# Nanobody variants against gliding motility protein GldC

The target is gliding motility protein GldC from Saprospiraceae.

Target sequence: MSTSSEIIVRISLDENKVPNHIEWQASEGGQKHPAESKSVFLSLLDKDTLDTSTLFLWTKECQVAEMDRNVFYALGSMADGYYKATQNTELANEMRRFVQYFGEKTGIIKPEAKI

Starting nanobody, numbered sequentially rather than by an antibody scheme: QVQLQESGGGLVQAGGSLRLSCAASGTTFLFGKMGWYRQAPGKQREWVAGILYDGIASYADFVKGRFTISRDNAKNTVFLQMNSLKPEDTAVYYCNRVGILDYDGGDPWGKGTQVTVSS

The predicted pose of the binder on its target:
């Protein structure tokens, strides 16, 4: 007998069909109560056709710096996931190099923040 | 495969301090959120603290300011400074990537490090 997990993402729209509230929860793991988020990215690879469907939404209150952080960690997770799935060390390292570059350009990984 | 090695546990009197270390090997991936978890006998593993690559930290409510998580990205190492330890903190402590689901990321759990706090 197998087990399963659920992740529920609920997206609310304003009168202009712009996301104004995103909440999520998971049936297992650390987020069993609804939590509010400013953004969601989802990528689904179709089992049969291999088509890839993507969703990238954010609320109006999501600031550029917050999007920078969101994308930085998403890219990092993709590099790690790609390595784990393929064992392609060379290409995964190239992805990590870009994550480092992205972090430096957005100021996320600059160590000096005050004097 | 990422290999996580926890260390720094031991036996300590209530009120004492310990510093746990978590070294990652086999890859260089600590860009993601890293966290400490603990598991006492007969209980489920529970999240203790988490830290983002740029040092932003979060803590479970029961920590109440007693623990501090930190990371040294150059050494691919995460730390947990535990102060004002209580007998209730007795557990095996583990580090891992923090994900949405318990099996997210696919990293195996390490052996952990035992922390025992005597009254």
């Amino acid at each position: 007998m197998s087990t399963s997990s659920e992740i529920i993402v609920r997206i609310s729209l304003d009168e202009n069909k712009v996301p104004n509230h995103i909440e999520w929860q998971a049936s297992e793991g650390g987020q069993k109560h609804p939590a509010e988020s400013k953004s969601v990215f989802l990528s689904l690879l179709d089992k049969d056709t291999l088509d890839t469907s993507t969703l990238f939404l954010w609320t109006k209150e999501c600031q550029v710096a917050e999007m920078d952080r969101n994308v930085f960690y998403a890219l990092g997770s993709m590099a790690d996931g790609y390595y784990k799935a393929t064992q392609n060390t060379e290409l995964a390292n190239e992805m990590r190099r870009f994550v480092q570059y992205f972090g430096e350009k957005t100021g996320i990984i600059k160590p000096e923040a005050k004097i | 495969q990422v290999q996580l090695q926890e260390s720094g546990g031991g036996l300590v009197q209530a009120g004492g301090s310990l510093r746990l270390s978590c070294a990652a090997s086999g890859t260089t991936f600590l860009f993601g959120k890293m966290g400490w978890y603990r598991q006492a006998p007969g209980k489920q593993r529970e999240w203790v603290a988490g830290i983002l690559y740029d040092g932003i930290a979060s803590y479970a409510d029961f920590v109440k300011g007693r623990f501090t998580i930190s990371r040294d990205n150059a050494k691919n190492t995460v730390f947990l400074q535990m102060n004002s330890l209580k007998p209730e903190d007795t557990a095996v402590y583990y580090c891992n990537r923090v994900g949405i689901l318990d099996y997210d990321g696919g990293d195996p759990w390490g052996k952990g490090t035992q922390v025992t706090v005597s009254s």

All structures and outcomes here are computed, not measured, with each effect judged by comparing predicted interfaces.

## p.Leu52Ser/p.Asp54Asn/p.Asp107Glu

The p.Leu52Ser/p.Asp54Asn/p.Asp107Glu variant is predicted to reduce affinity sharply. In the starting binder's CDR2, Leu52 rests against target Tyr73, while Asp54 forms a salt bridge with target Arg69, hydrogen-bonds to Tyr73 and touches Ile108. In CDR3, Asp107 pairs with target Lys84. The variant has no reliable placement on the target. Losing the charge at 54 is a plausible cause, but the replacements cannot be separated.

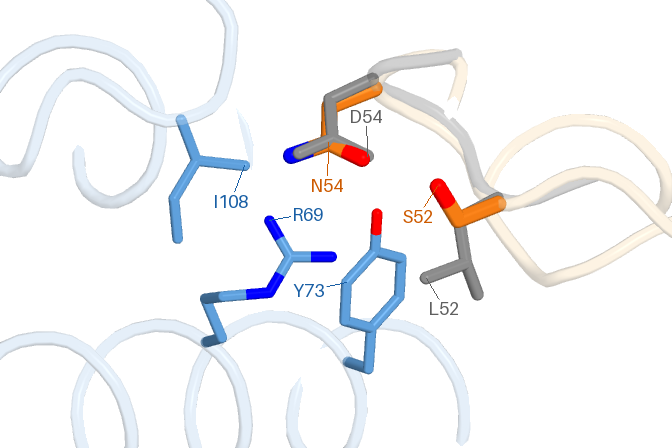
The p.Asp54Asn/p.Leu52Ser replacements, overlaid on the earlier pose near target Arg69, Tyr73 and Ile108, with old side chains gray, new ones orange and target residues blue. In every panel, a dashed line is a polar contact in that particular model; the description keeps to bonds found in a majority of the models.

## p.Asp54Ser/p.Ile56Tyr

The p.Asp54Ser/p.Ile56Tyr variant is a large predicted loss for binding. Serine is too short and too neutral to reproduce binder Asp54's bond to target Arg69, and tyrosine adds bulk where Ile56 only grazes that arginine. Again, no trustworthy complex emerges.

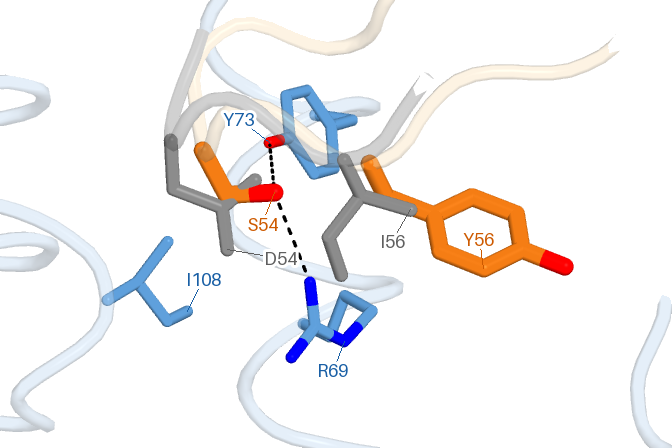
The p.Asp54Ser/p.Ile56Tyr replacements with target Arg69, Tyr73 and Ile108.

## p.Asp54Thr/p.Leu101Thr

I expect p.Asp54Thr/p.Leu101Thr to weaken binding greatly. Besides removing the binder's charge at 54, it shortens Leu101 in CDR3, which lies against target Ser5, Ile7 and Glu28. Both loops are thus altered at contact points, and the model cannot settle on a pose.

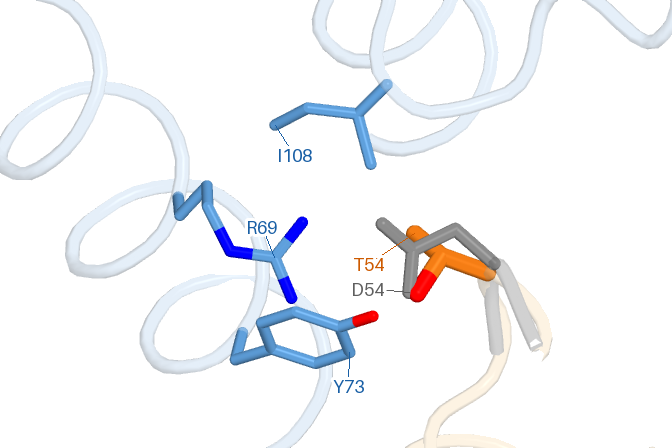
The p.Asp54Thr replacement, overlaid on the earlier pose near target Arg69, Tyr73 and Ile108.

## p.Tyr53Lys/p.Asp54Gly/p.Tyr103Arg

With p.Tyr53Lys/p.Asp54Gly/p.Tyr103Arg, the binder is predicted to be far inferior to the starting design. Binder Tyr53 normally sits against target Phe72, Tyr73 and Ile109, with a backbone hydrogen bond to Tyr73, and binder Tyr103 touches and hydrogen-bonds to target Ser5. No dependable pose remains. Lysine probably suits that hydrophobic patch poorly, although Asp54 is also gone.

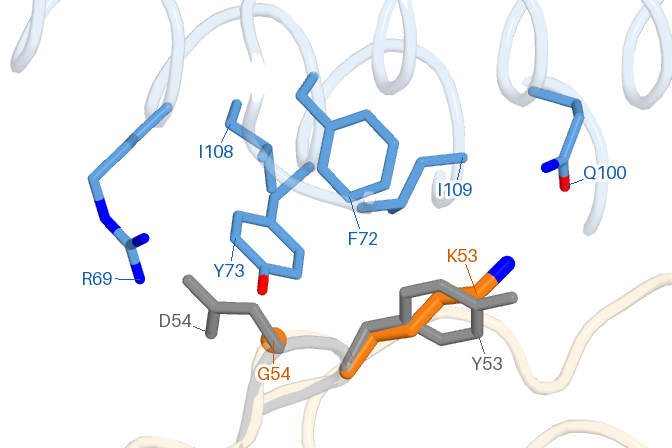
The p.Tyr53Lys/p.Asp54Gly replacements, overlaid on the earlier pose near target Arg69, Phe72, Tyr73 and Ile109.

## p.Thr28Tyr/p.Tyr53Val

With p.Thr28Tyr/p.Tyr53Val in place, the binder underperforms the starting design in the prediction. In CDR1, Thr28 skims target Arg96, whereas Tyr28 finds no lasting partner. Binder Val53 retains the tyrosine's contacts, but neighboring Asp54 loses its backbone hydrogen bond to target Tyr73. A small hydrophobic residue may hold this loop less snugly.

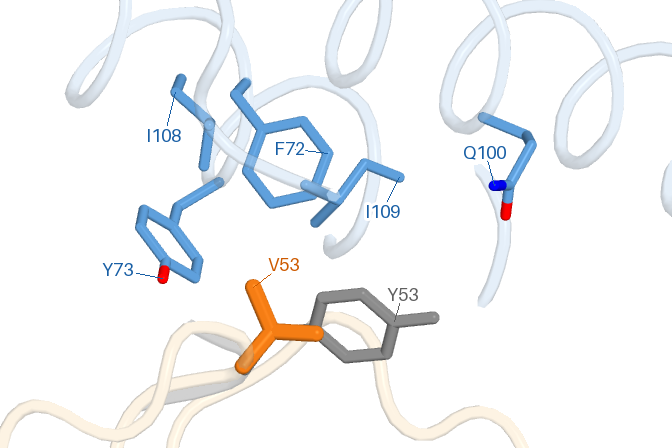
The p.Tyr53Val replacement with target Phe72, Tyr73 and Ile109.

## p.Leu30Arg

The p.Leu30Arg variant is classed as affinity-enhancing by the model and becomes the best design so far. Leu30 in the binder's CDR1 has no persistent target contact, and Arg30 only brushes target Arg96. Such a faint contact between like charges does not explain the gain.

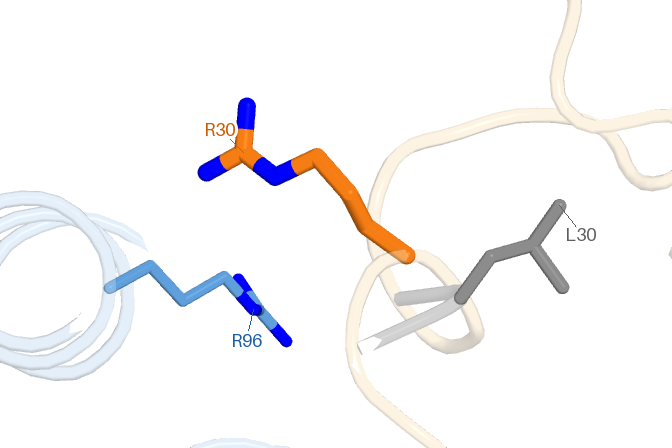
The p.Leu30Arg replacement with target Arg96.

## p.Phe29Leu/p.Leu101Ile/p.Asp107Ser

The p.Phe29Leu/p.Leu101Ile/p.Asp107Ser variant reduces predicted affinity. Binder position 29 grazes target Asp80 with either residue. Binder Ile101, branched nearer the backbone than leucine, keeps target Ile7 but loses Ser5 and Glu28. Binder Ser107 offers target Lys84 a hydrogen bond in place of a salt bridge. Either change in CDR3 could account for the decline.

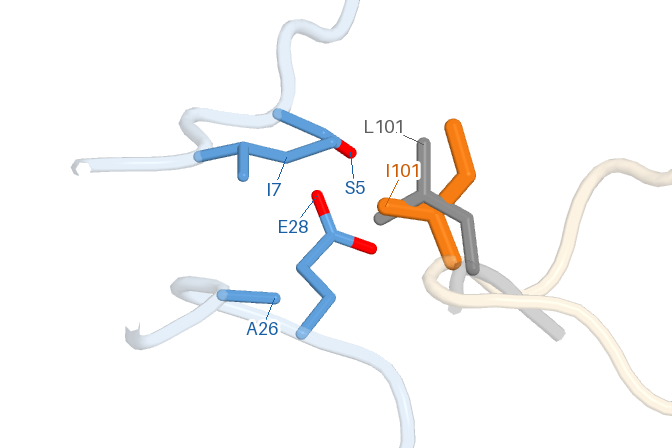
The p.Leu101Ile replacement with target Ser5, Ile7, Ala26 and Glu28.

## p.Leu52Phe/p.Leu101Phe

The p.Leu52Phe/p.Leu101Phe variant is roughly binding-neutral in the prediction and is not carried forward. Binder Phe52 meets target Tyr73 as leucine does. Binder Phe101 keeps target Ser5, Ile7 and Glu28 and also reaches Ala26. Both sites seem to have room for a ring, though opposing effects could be cancelling.

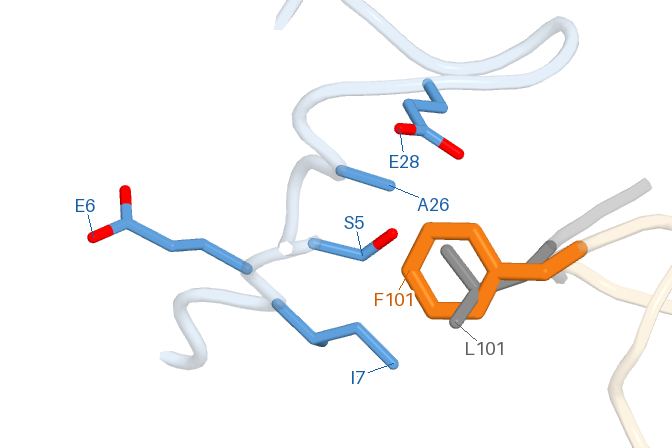
The p.Leu101Phe replacement with target Ser5, Ile7, Ala26 and Glu28.

## p.Phe31Tyr/p.Tyr53Arg/p.Ile100Glu

My expectation is that p.Phe31Tyr/p.Tyr53Arg/p.Ile100Glu weakens binding severely. Binder Phe31 nestles against target Phe72, Val99 and Gln100, Tyr53 against Phe72, Tyr73 and Ile109, and Ile100 against the strand residues Ile7 and Trp24. The variant adds a hydroxyl or a charge at each site and yields no credible pose. Burying polar groups without partners costs them their bonds to water, which may be the problem here.

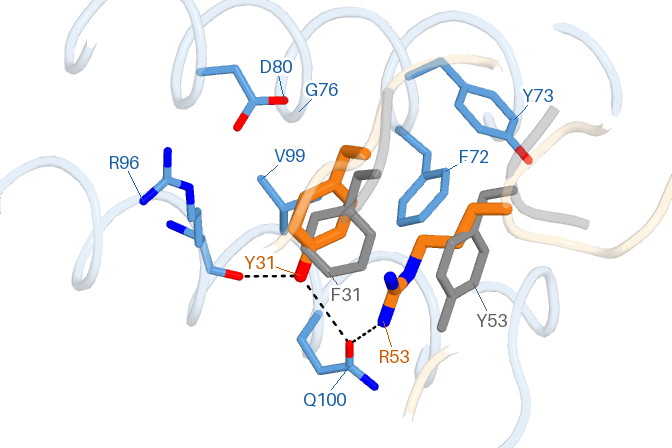
The p.Phe31Tyr/p.Tyr53Arg replacements with target Phe72, Tyr73, Val99 and Gln100.

## p.Leu52Gln

In predicted binding, p.Leu52Gln makes the binder inferior to the best design so far. Binder Gln52 still lies against target Tyr73, and binder Asp104 even gains a backbone hydrogen bond to target Lys84. Because this replacement comes alone, it suggests that the Tyr73 ring prefers a nonpolar neighbor to an amide.

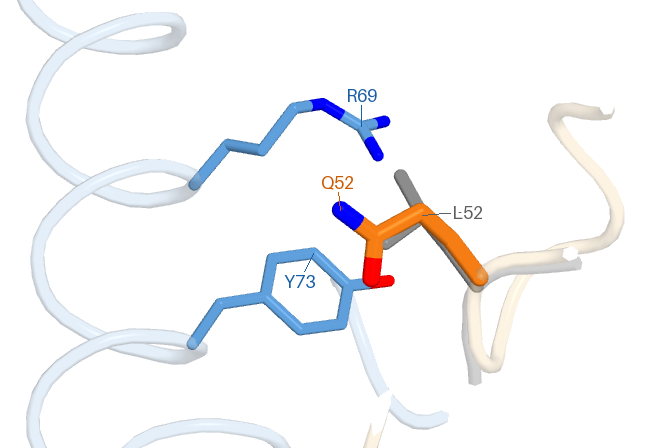
The p.Leu52Gln replacement with target Arg69 and Tyr73.

## p.Tyr53Pro

With p.Tyr53Pro in place, the binder is predicted to fall far short of the best design so far. This replacement alone leaves the pose uncertain. Proline removes the ring that meets target Phe72, Tyr73 and Ile109, restricts the binder's backbone and has no amide hydrogen to donate. Both packing and CDR2 shape may suffer.

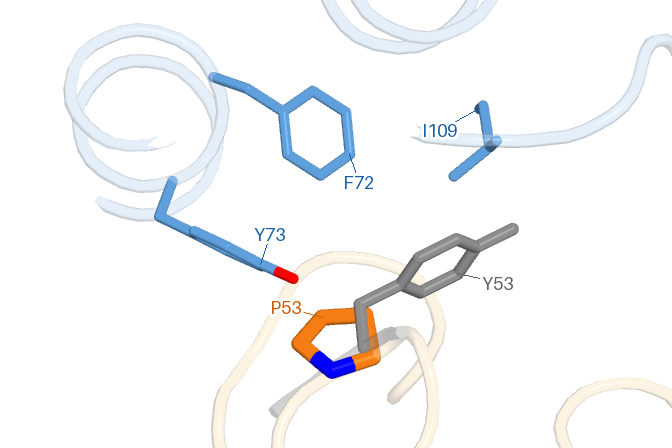
The p.Tyr53Pro replacement with target Phe72, Tyr73 and Ile109.

## p.Lys33Arg/p.Leu52Ser

The p.Lys33Arg/p.Leu52Ser variant is classed as affinity-reducing in the prediction. Binder position 33 has no regular target contact before or after. Binder Ser52 only skims target Arg69 and Tyr73, giving up leucine's closer fit to Tyr73. Together with the glutamine and phenylalanine variants, this points to a need for hydrophobic bulk at 52.

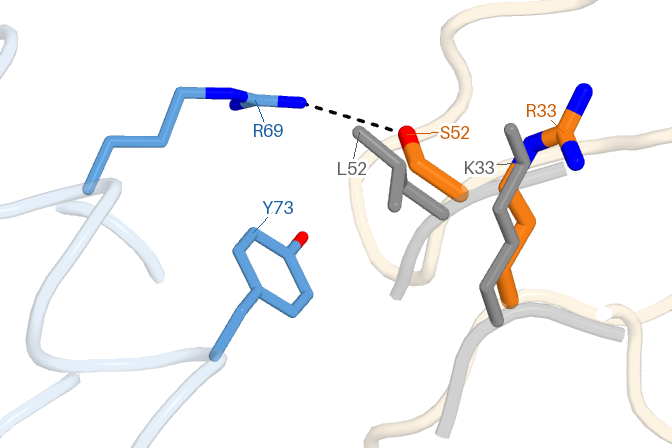
The p.Leu52Ser/p.Lys33Arg replacements with target Arg69 and Tyr73.

## p.Gly32Lys/p.Ile56Leu/p.Leu101Phe

The p.Gly32Lys/p.Ile56Leu/p.Leu101Phe variant enhances predicted affinity, and all its replacements are carried forward. Where binder Gly32 hardly reaches target Asp80, Lys32 lies against it and forms a salt bridge, despite approaching the like-charged target Lys84. Binder Leu56 grazes target Arg69 much as isoleucine does, Phe101 adds target Ala26, and Asp54 regains contact with target Ile108. The new salt bridge is an attractive explanation, since Phe101 earlier appears in a neutral variant, but nothing isolates it.

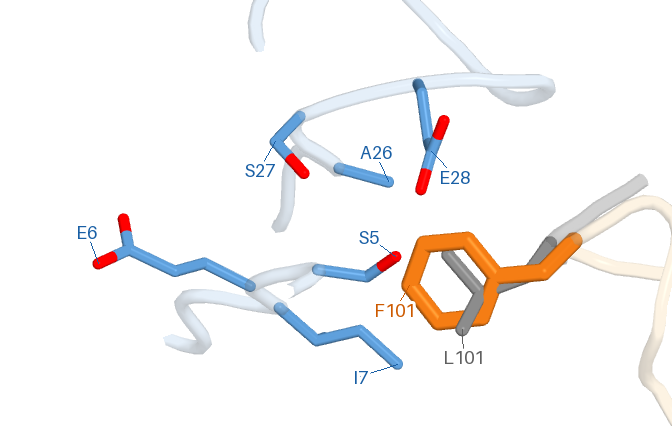
The p.Leu101Phe replacement with target Ser5, Ile7, Ala26 and Glu28.

## p.Arg97Asn/p.Phe101Tyr

The p.Arg97Asn/p.Phe101Tyr variant is a modelled loss for binding. Binder Asn97 removes a positive charge near target Lys84, which might seem helpful, but Tyr101 loses target Ala26. Elsewhere, binder Tyr53 loses its backbone hydrogen bond to target Tyr73, Asp54 leaves Ile108, and Tyr103 no longer rests on Ser5. The loosening spans CDR2 and CDR3 and cannot be pinned on either replacement.

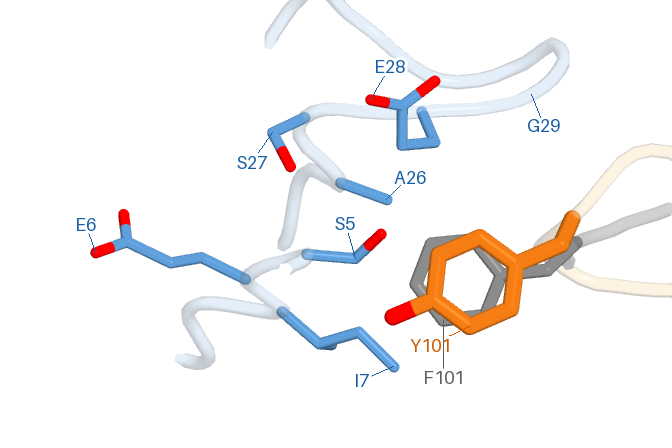
The p.Phe101Tyr replacement with target Ser5, Ile7, Ala26 and Glu28.

## p.Phe101Ala

I expect p.Phe101Ala to weaken binding considerably. Binder Ala101 keeps none of the ring's contacts with target Ser5, Ile7, Ala26 and Glu28, and adjacent Ile100 loses Ile7 too. Binder Lys32 is no longer close to target Lys84, but any relief is evidently outweighed. A large side chain at 101 appears to hold this stretch of CDR3 against the target's strands.

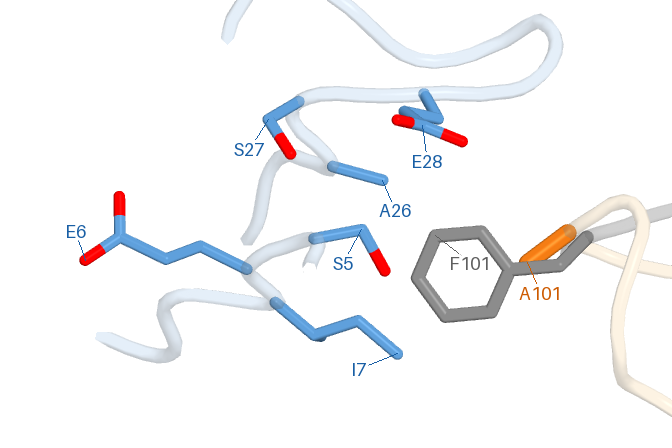
The p.Phe101Ala replacement with target Ser5, Ile7, Ala26 and Glu28.

## p.Phe31Ile/p.Tyr53Met/p.Arg97His

The p.Phe31Ile/p.Tyr53Met/p.Arg97His variant is predicted to be much inferior to the best design so far. Binder Phe31 spans target Phe72, Gly76, Arg96, Val99 and Gln100, while Ile31 reaches only Gly76. Binder Met53 touches target Phe72 instead of Tyr73 and Ile109, and His97 just brushes target Lys84. The pose shifts, and binder Asp54 loses both its backbone bond to Tyr73 and its contact with Ile108. Hydrophobicity alone may be insufficient here, with flat aromatic rings fitting the helices better.

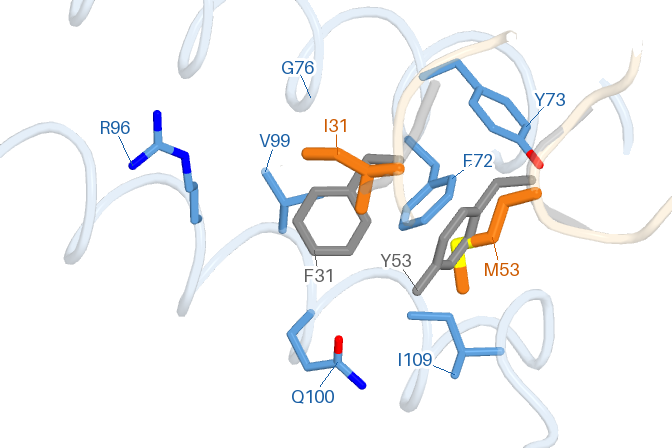
The p.Phe31Ile/p.Tyr53Met replacements with target Phe72, Tyr73, Gly76, Val99 and Ile109.

## p.Tyr103Arg/p.Gly105Ala

With p.Tyr103Arg/p.Gly105Ala in place, the modelled binder underperforms the best design so far by a wide margin. Binder Arg103 loses tyrosine's packing and hydrogen bond with target Ser5, and Ile100 slips off target Ile7. Binder Ala105 preserves the backbone hydrogen bond to target Lys84, making position 103 the likelier cause.

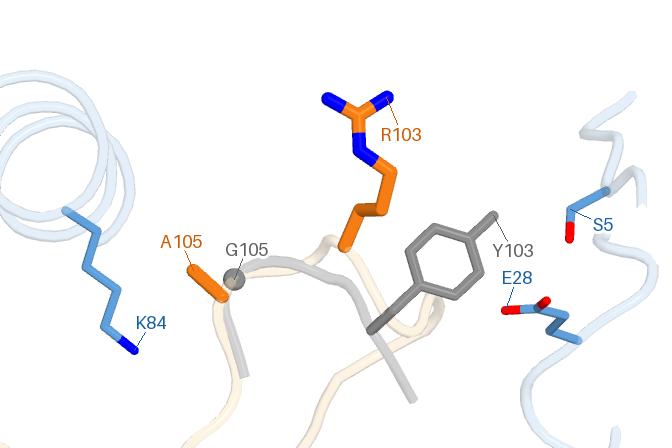
The p.Tyr103Arg/p.Gly105Ala replacements with target Ser5, Glu28 and Lys84.

## p.Asp102Glu/p.Gly105Leu

The p.Asp102Glu/p.Gly105Leu variant is classed as affinity-enhancing in the prediction and becomes the best design so far. Binder position 102 stays clear of the target, and Leu105 makes the same backbone hydrogen bond to target Lys84 as glycine, so the contacts do not explain the gain. Leucine's tolerance here does strengthen the suspicion that Arg103, rather than Ala105, harms the previous variant.

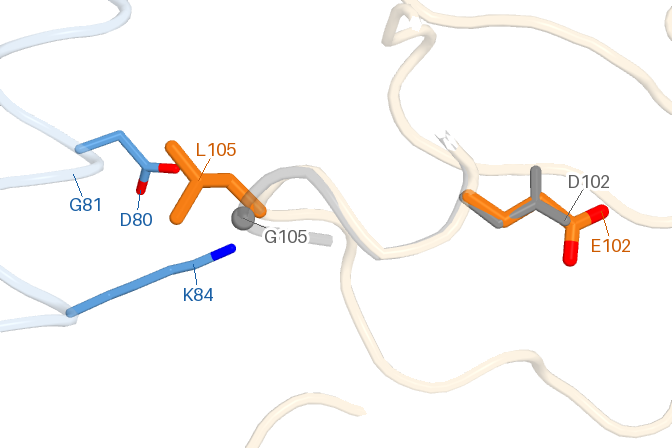
The p.Gly105Leu/p.Asp102Glu replacements with target Asp80, Gly81 and Lys84.

## p.Asp54Ser/p.Ile100Pro

The p.Asp54Ser/p.Ile100Pro variant is predicted to reduce affinity drastically. It removes the binder's salt bridge to target Arg69 and puts a rigid proline where Ile100 meets target Ile7 and Trp24. No convincing pose survives, as with every variant lacking Asp54, although each of those carries other replacements.

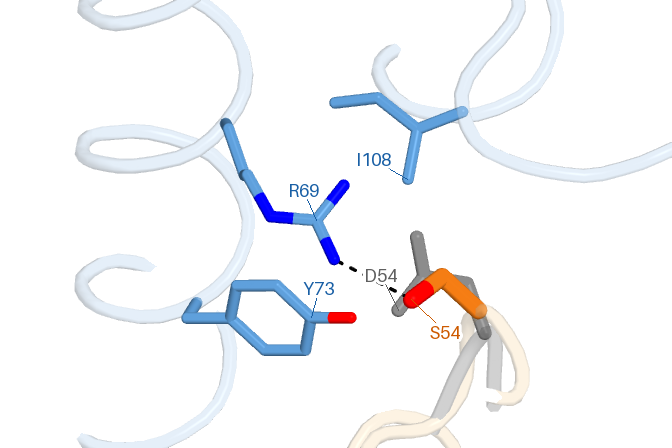
The p.Asp54Ser replacement with target Arg69, Tyr73 and Ile108.

## The final design

The best design overall carries p.Leu30Arg/p.Gly32Lys/p.Ile56Leu/p.Leu101Phe/p.Asp102Glu/p.Gly105Leu. Its predicted binding is far better than that of the starting nanobody, and its interface is modelled with confidence. In this complex, binder Arg30 hydrogen-bonds to target Gln100, a possible reason for its benefit, and binder Arg97 hydrogen-bonds to target Ser77.

Final sequence: QVQLQESGGGLVQAGGSLRLSCAASGTTFRFKKMGWYRQAPGKQREWVAGILYDGLASYADFVKGRFTISRDNAKNTVFLQMNSLKPEDTAVYYCNRVGIFEYDLGDPWGKGTQVTVSS

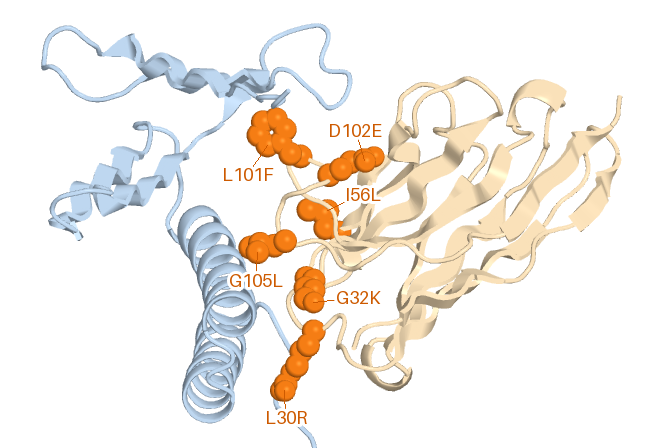
The final complex, with the target pale blue, the binder pale orange and side chains that differ from the start as orange spheres.

## What GldC wants from a binder

Against the target's helices, the predictions favor aromatic residues at binder positions 31 and 53, flanking target Phe72, and a sizeable hydrophobic residue at 52 beside target Tyr73. They also favor matched charges: binder Asp54 with target Arg69, Lys32 with Asp80, and Asp107 with Lys84. None of these pairs is tested alone, but the evidence for Asp54 is the most consistent.

At the target's strands and adjoining loops, the predictions favor binder Ile100 against Ile7 and Trp24, phenylalanine or leucine at 101, and Tyr103 beside Ser5. Binder position 105 bonds through its backbone and accepts leucine, while arginine is preferred to leucine at 30.

The clearest things to avoid, each shown by a single replacement, are proline at binder position 53, alanine at 101 and glutamine at 52. Combined variants also argue against removing Asp54 or putting charges at 53, 100 or 103.